# Designing a minibinder against elongation factor 1-beta

Target, elongation factor 1-beta from the TACK group: MGKVLVLVRLLPEDVETTPETLLERVKEKLPEIYEVLRHQAEPIAFGLQALRMIIAMPEEYIGGTNELEEILSQVQGVSQVDVLNVSRAL

Starting binder, 89 residues: QKYFDFSELGKESEKIEERAKKYVKKNPDEKFSFDPDADSLEDFLNYLKSLGFSEDELKKIAEKLKGYSQEEIRNGAEMFQMIVRERYQ

Folding the sequences together gives this model.
Amino acid sequence: MGKVLVLVRLLPEDVETTPETLLERVKEKLPEIYEVLRHQAEPIAFGLQALRMIIAMPEEYIGGTNELEEILSQVQGVSQVDVLNVSRAL
Amino acid sequence: QKYFDFSELGKESEKIEERAKKYVKKNPDEKFSFDPDADSLEDFLNYLKSLGFSEDELKKIAEKLKGYSQEEIRNGAEMFQMIVRERYQ
């Protein structure tokens, strides 16, 4: 089965927005065609922690990462969405 | 902005994946993690060396990674390790 893996980093809007909180909100908002395979907190600066995620989506989903980025940008507490890598896998 | 996809290494990518899968099966609890203070290319090549790649093979891989930033190499390598572990599990 063909999958595309996307490495994304979500920057929080403030220090009170934790990676754990962001992950919960992502899972609530993310359509079922996306699967969060891995997540990790990443310290960045000034007490802020980013949420790194590897998200799988179907290879035949030809819209690329734009829709995913839009969804993630609308998650409460997210100030920035960085797509760090896109790889065809599986 | 274009991302480095290690699967685009052609013949080398298949060899890397095959050896990495075998390594993970023998060492299921071992994880490769990059040293944030170290050179990302050097770290990845050292990982490949541990998988049994020769100096000539490493030189070819290094040439294909020439021109990518440290962060791009680190992100690509993290993705590669995830791909290998997903296929094993």

All structures and binding effects described here are computed predictions, not laboratory measurements.

## Mutant 1

Q: How does the binder swap p.Tyr3Phe stack up on predicted binding against the reference, the best design so far (here, the starting binder)?

A: Roughly level, so the reference stays. Binder Tyr3, in a loop, lies along target strand residues Val83, Leu84, Asn85 and Val86 and hydrogen-bonds to the Val83 backbone. Phenylalanine loses that bond but covers the same stretch, suggesting that the ring matters more than its hydroxyl.

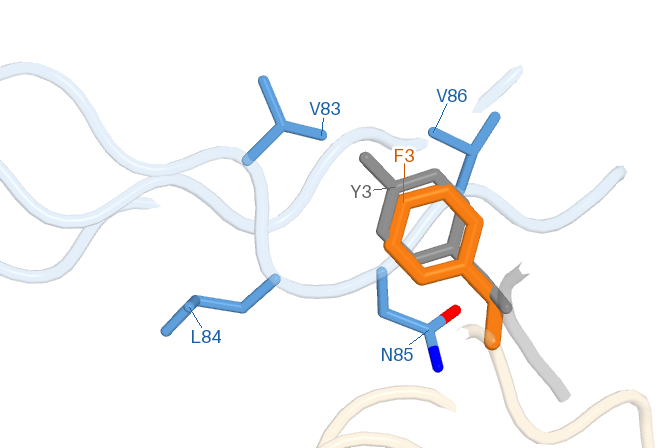
The p.Tyr3Phe swap beside target Val83 to Val86, with the old side chain gray, the new one orange and target residues blue. Only one of the repeated predictions is pictured each time, with dashes for its possible hydrogen bonds; the text counts only contacts that most of the models share.

## Mutant 2

Q: Which direction does predicted binding move with p.Asn75Phe + p.Glu86Gln?

A: Sharply downward. In the binder's helix 4, Asn75 nestles against target Leu7 and Leu84 and hydrogen-bonds to target Arg52, while Glu86 touches target Leu37. The mutant cannot be placed reliably on the target. A bulky ring may not fit where asparagine sits, but this pair cannot separate the swaps.

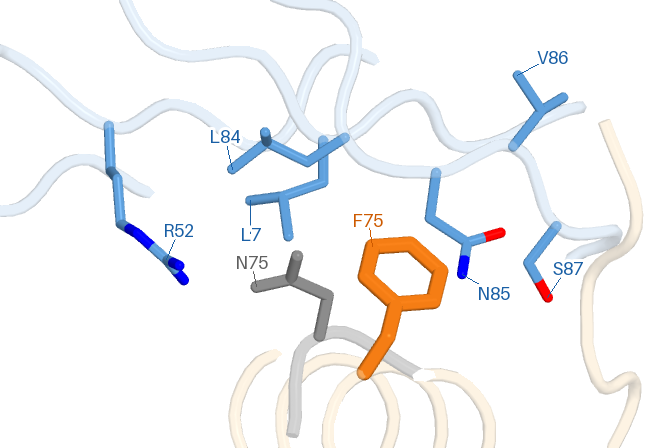
The p.Asn75Phe swap near target Leu7, Arg52 and Leu84.

## Mutant 3

Q: Imagine a binder differing from the reference only by p.Glu78Asp + p.Met82Tyr. How would its predicted affinity compare?

A: Comparable, and neither swap is kept. In helix 4, the shorter Asp78 preserves the salt bridge to target Arg52. Tyr82 retains methionine's contacts with target Leu37, Arg38 and Ile54 and adds Leu5, while binder Ile83 loses target Ala89. Preserving both the charge and the hydrophobic cover probably explains the tie.

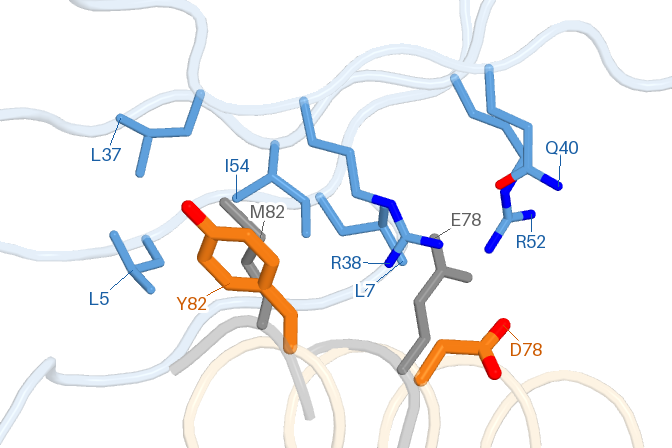
The p.Glu78Asp + p.Met82Tyr swaps with target Leu5, Leu37, Arg38, Arg52 and Ile54.

## Mutant 4

Q: Briefly: p.Arg87Lys and predicted binding?

A: It improves, and this mutant becomes the reference. Either side chain, late in helix 4, rests against target Leu90. The gains lie elsewhere: binder Phe6 makes a backbone hydrogen bond to target Ser87, binder Ser7 meets target Arg88, and binder Ile83 reaches Leu90. The slimmer lysine may let the binder settle closer to the target's tail.

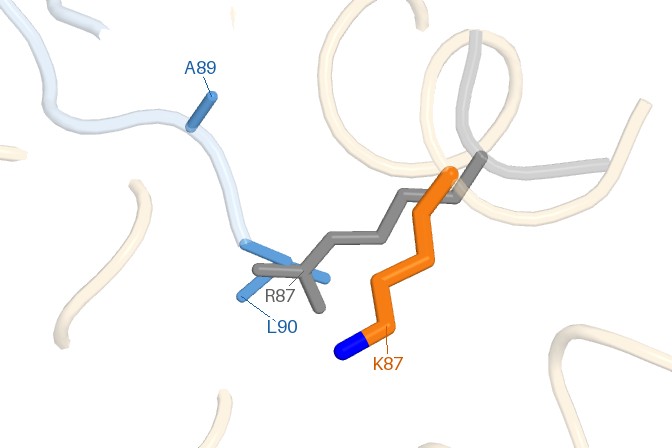
The p.Arg87Lys swap beside target Ala89 and Leu90.

## Mutant 5

Q: How does p.Glu71Asp + p.Ile83Thr stack up against the reference on predicted binding?

A: Behind it. In helix 4, shortening Glu71 removes its salt bridge to target Arg9. Thr83 still touches target Leu90 and adds Ala89, but offers less hydrophobic surface than isoleucine. Binder Tyr3 loses its hydrogen bond to target Val83, and binder Asp5 lets go of target Ser87 and Arg88. Either swap could be responsible.

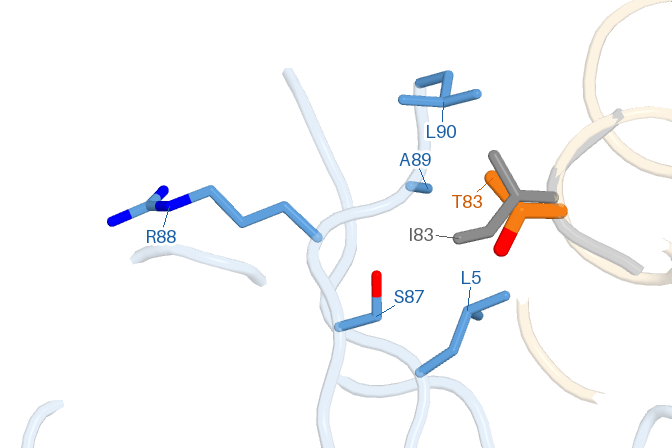
The p.Ile83Thr swap near target Leu5, Ala89 and Leu90.

## Mutant 6

Q: Which direction does predicted binding move with p.Gln81Met?

A: Steeply downward. Binder Gln81, in helix 4, only grazes target Arg38, and methionine finds no lasting partner. Farther away, binder Phe6 loses its backbone bond to target Ser87, and binder Ser7 leaves target Arg88. The slight local contact does not explain so large a drop.

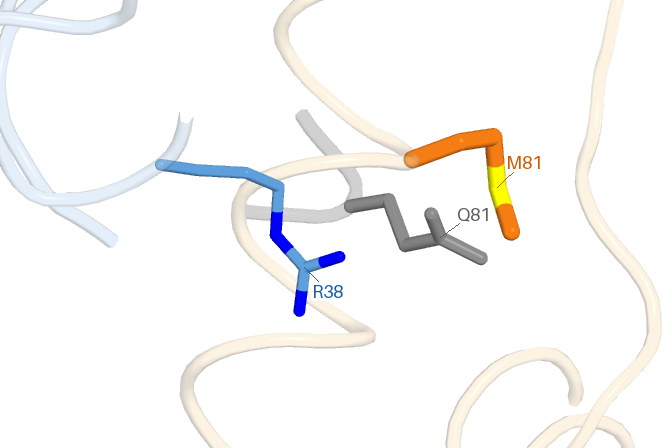
The p.Gln81Met swap with target Arg38.

## Mutant 7

Q: Suppose p.Glu78Lys is the only difference from the reference. How would predicted affinity compare?

A: Much lower, with no dependable binding arrangement. Binder Glu78 forms a salt bridge with target Arg52 and leans on target Ile54. Lysine would put a positive charge beside that arginine. Since aspartate is tolerated in mutant 3, negative charge seems more important here than length.

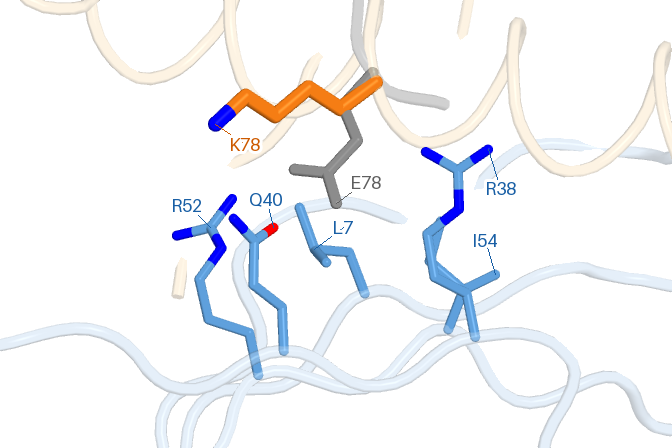
The p.Glu78Lys mutant laid onto the earlier design's pose, near target Arg52 and Ile54.

## Mutant 8

Q: In short, what does p.Tyr88Phe do to predicted binding?

A: It impairs it. Neither ring at this helix 4 position keeps contact with the target. Even so, binder Phe6, Ser7 and Glu71 lose their links to target Ser87, Arg88 and Arg9, respectively. The hydroxyl may help shape the binder itself, though the contacts cannot establish that.

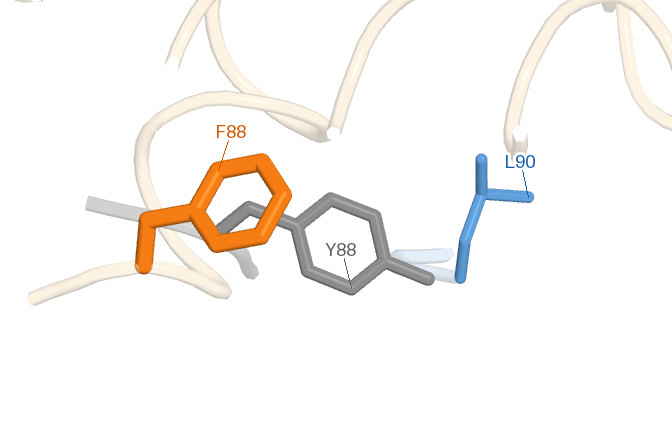
The p.Tyr88Phe swap with target Leu90.

## Mutant 9

Q: How does p.Asn75His + p.Gln81Phe stack up against the reference on predicted binding?

A: Far behind, and its position on the target is uncertain. Histidine puts a ring where binder Asn75 fits among target Leu7, Leu84 and Arg52. Phenylalanine replaces the polar Gln81 at the fringe of target Arg38. Both positions figure in earlier large losses, so neither swap can take the blame alone.

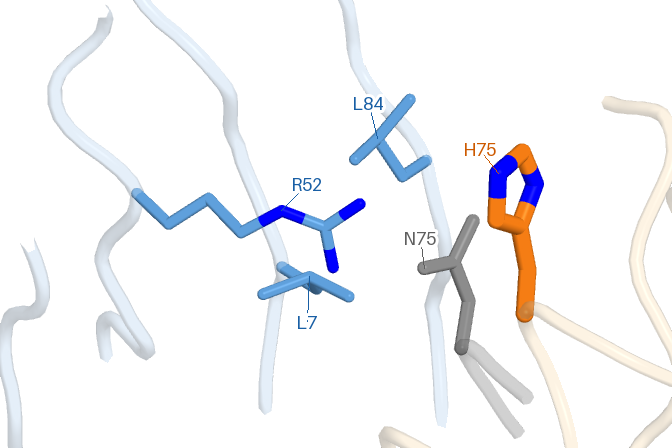
The p.Asn75His swap near target Leu7, Arg52 and Leu84.

## Mutant 10

Q: Which direction does predicted binding move with p.Tyr3Lys + p.Glu86Lys?

A: Far downward. Binder Lys3 gives up tyrosine's whole hold on target Val83 to Val86, and binder Ser7 loses target Arg88. Lys86 still touches target Leu37. The missing ring is the more visible cause, although an added positive charge near target Arg38 could also hurt.

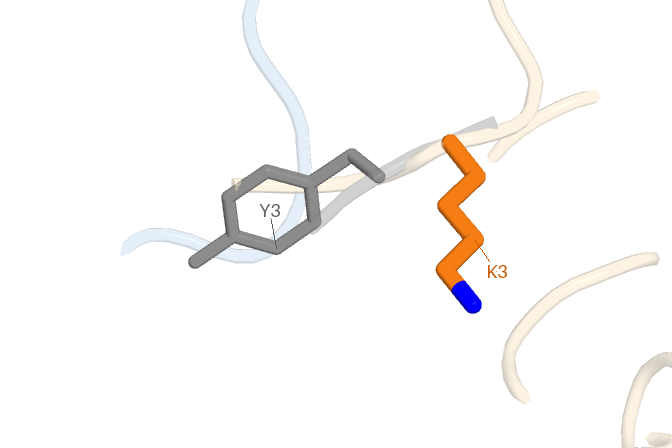
The p.Tyr3Lys swap, with the old binder laid onto the new pose and no target residue close enough to draw.

## Mutant 11

Q: Imagine the reference with only p.Ile83Trp added. How would its predicted affinity compare?

A: Higher, making this the new reference. Binder Ile83 touches only target Leu90, whereas tryptophan spans Leu5, Ala89 and Leu90. Binder Phe6 also gains contact with target Leu5, Ser87 and Leu90. This larger hydrophobic cluster apparently outweighs losing binder Glu71's salt bridge to target Arg9 and binder Lys87's contact with Leu90.

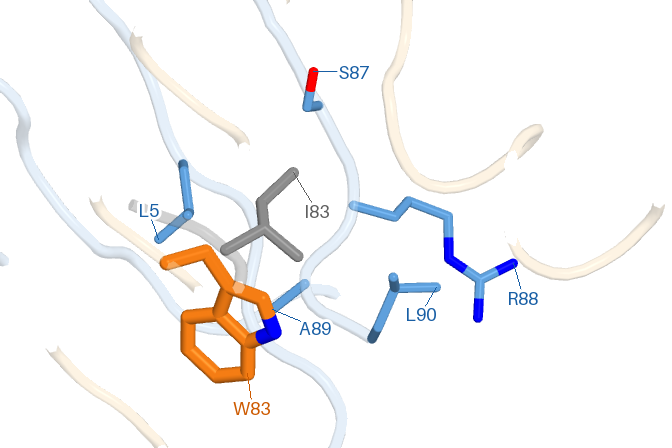
The p.Ile83Trp swap among target Leu5, Ala89 and Leu90.

## Mutant 12

Q: Briefly: p.Phe6Thr and predicted binding?

A: It is badly impaired. Binder Phe6, in helix 1, covers target Leu5 and the stretch from Ser87 to Leu90. Threonine keeps the backbone hydrogen bond to Ser87 and adds a side-chain bond to it, but loses the packing. A small polar residue seems a poor substitute for a sizeable hydrophobic one here.

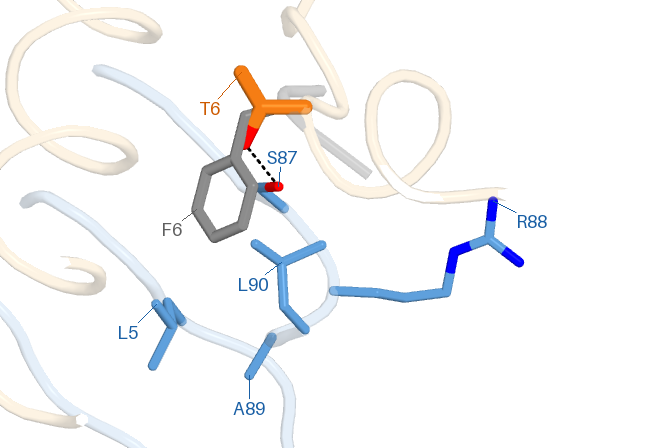
The p.Phe6Thr swap beside target Leu5 and Ser87 to Leu90.

## Mutant 13

Q: How does p.Tyr3Phe stack up against the current reference on predicted binding?

A: About level, and it is not carried forward. Binder Tyr3 no longer hydrogen-bonds to target Val83 in this reference, and both rings lie along target Val83 to Val86. As in mutant 1, the hydroxyl looks dispensable.

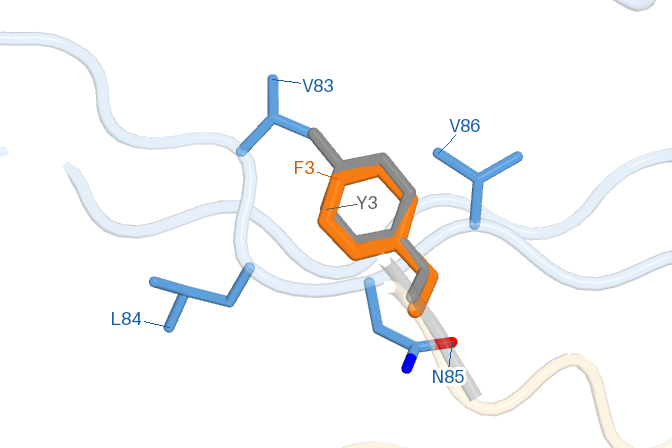
The p.Tyr3Phe swap alongside target Val83, Leu84, Asn85 and Val86.

## Mutant 14

Q: Which direction does predicted binding move with p.Glu72Lys?

A: Downward. Binder Glu72, in helix 4, just brushes target Asn85, and lysine makes no persistent contact. The charge reversal might disturb the binder or its longer-range attraction to the target, but the contacts leave the cause open.

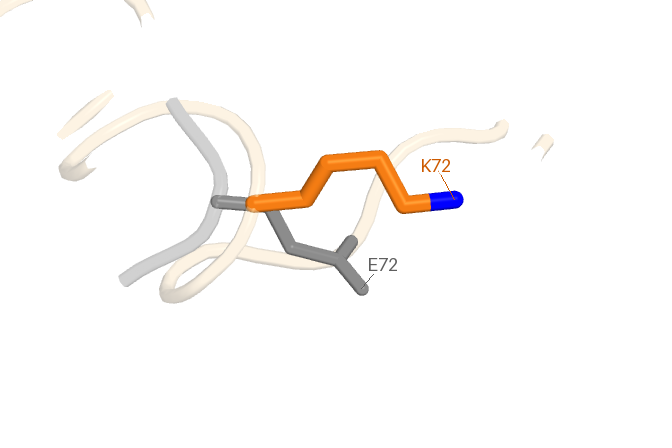
The p.Glu72Lys swap, with no target residue near enough to draw.

## Mutant 15

Q: Picture a binder differing from the reference only by p.Tyr3Leu. How would its predicted affinity compare?

A: Much lower, and no trustworthy complex emerges. Leucine is hydrophobic but lacks the flat face that binder Tyr3 lays along target Val83 to Val86. With phenylalanine tolerated, and both leucine and the lysine-bearing pair faring poorly, the position appears to need an aromatic ring.

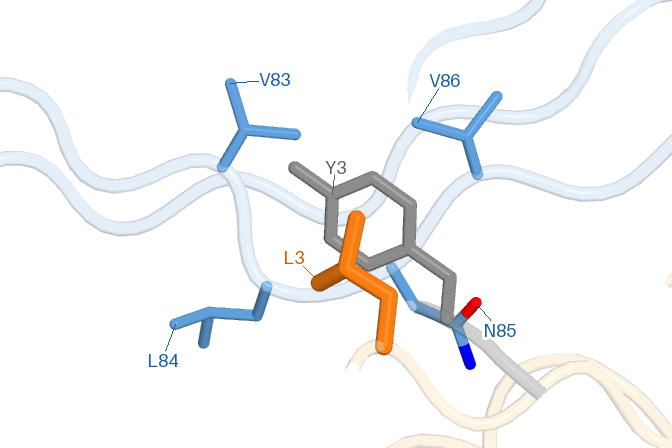
The p.Tyr3Leu swap with target Val83 to Val86.

## Mutant 16

Q: In short, what does p.Asn75Phe do to predicted binding?

A: It severely impairs it. Binder Asn75 sits against target Leu7 in the reference, and with phenylalanine the binder has no reliable placement. Unlike mutant 2, this one isolates the swap. Despite the hydrophobic neighbour, there is probably too little room for a ring.

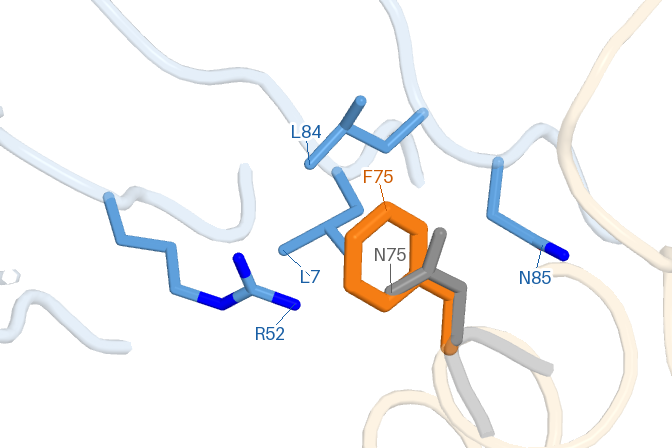
The p.Asn75Phe mutant laid onto the earlier design's pose, near target Leu7, Arg52 and Leu84.

## Mutant 17

Q: How does p.Phe4Thr + p.Phe6Gln stack up against the reference on predicted binding?

A: Far behind, with the docking left unresolved. Binder Phe4, in the opening loop, makes backbone hydrogen bonds to target Asn85 and Ser87, which threonine could in principle keep. Gln6 replaces the ring covering target Leu5 and Ser87 to Leu90. A polar residue there echoes mutant 12, but the swaps' shares are unknown.

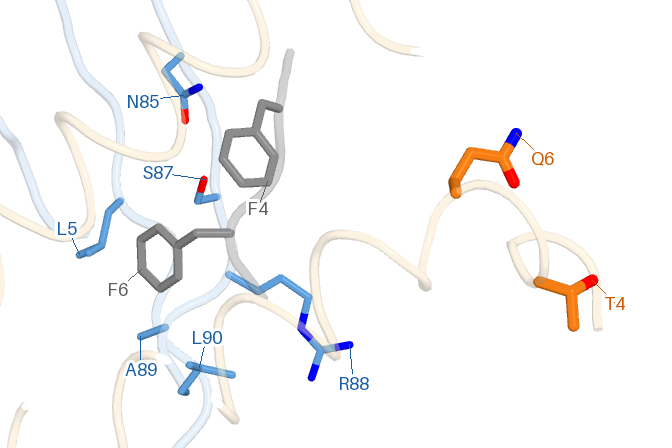
The p.Phe4Thr + p.Phe6Gln mutant laid onto the earlier design's pose, beside target Leu5, Asn85, Ser87 and Leu90.

## Mutant 18

Q: Which direction does predicted binding move with p.Phe6Leu + p.Glu86Tyr?

A: Upward, and the pair enters the reference. Binder Leu6 stays hydrophobic and keeps its backbone bond, but now touches only target Ser87. Where Glu86 skims target Leu37, Tyr86 lies against both Leu37 and Arg38. Binder Phe32 gains a backbone bond to target Gln40, and binder Phe34 meets target Gln40 and Glu42.

Meanwhile, binder Tyr3 loses target Val83, and binder Asp5 and Lys87 lose hydrogen bonds to the backbone of target Arg88 and Leu90, respectively. The broader grip on target Leu37 to Glu42 may outweigh these losses, but neither swap is tested alone.

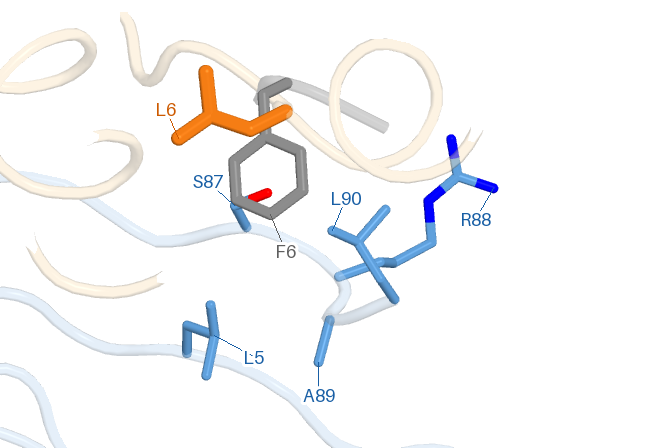
The p.Phe6Leu swap near target Leu5, Ser87 and Leu90.

## Mutant 19

Q: Imagine p.Asn75Asp as the sole change to the reference. How would predicted affinity compare?

A: Much lower. Binder Asn75 touches target Leu7 and Leu84 and hydrogen-bonds to the Leu84 backbone. Aspartate keeps touching Leu84 and gains a salt bridge to target Arg52, but loses Leu7 and the hydrogen bond. Binder Met82 also loses target Gln40. Aspartate lacks asparagine's hydrogen-bond donor, and burying its charge between leucines is probably costly.

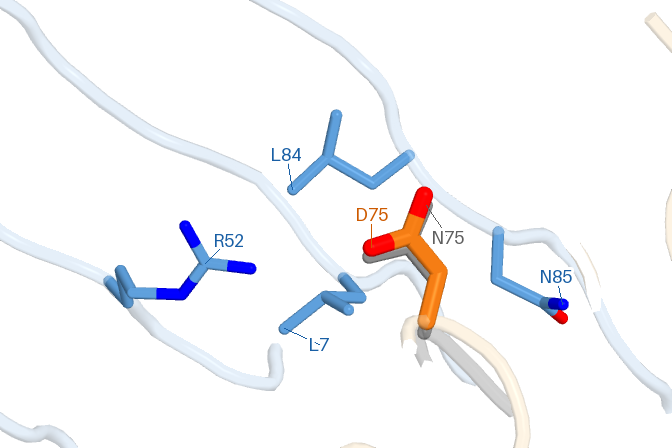
The p.Asn75Asp swap among target Leu7, Arg52 and Leu84.

## The best design and what the target wants

Mutant 18, carrying p.Phe6Leu + p.Ile83Trp + p.Glu86Tyr + p.Arg87Lys, is the best overall. It is predicted to bind far better than the starting binder, and its interface is modelled with confidence.

Final sequence: QKYFDLSELGKESEKIEERAKKYVKKNPDEKFSFDPDADSLEDFLNYLKSLGFSEDELKKIAEKLKGYSQEEIRNGAEMFQMWVRYKYQ

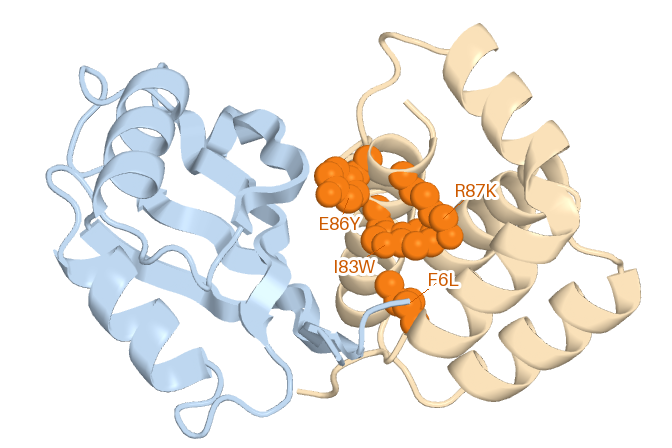
The whole final complex, with the target pale blue, the binder pale orange and side chains that differ from the start as orange spheres.

The predictions favor a binder whose opening residues run along the target strand from Leu84 to Arg88, secured by backbone hydrogen bonds from positions 4 and 6. Position 3 wants an aromatic ring. Position 6 appears to want a sizeable hydrophobic side chain, with leucine supported only alongside Tyr86.

On helix 4, the predictions favor small, neutral asparagine at 75 and an acid at 78 facing target Arg52. Binder Met79, never varied, and Met82 cover the sheet around target Ile54. Tryptophan at 83 suits target Leu5 and Leu90, and lysine is preferred to arginine at 87. Binder Tyr86 against target Leu37 and Arg38, and Phe32 and Phe34 at target Gln40, extend the modelled interface.

The predictions argue against leucine or lysine at 3, polar residues at 6, a ring or negative charge at 75, and lysine at 72 or 78. They also favor leaving binder Gln81 and Tyr88 alone, although neither has much contact with the target.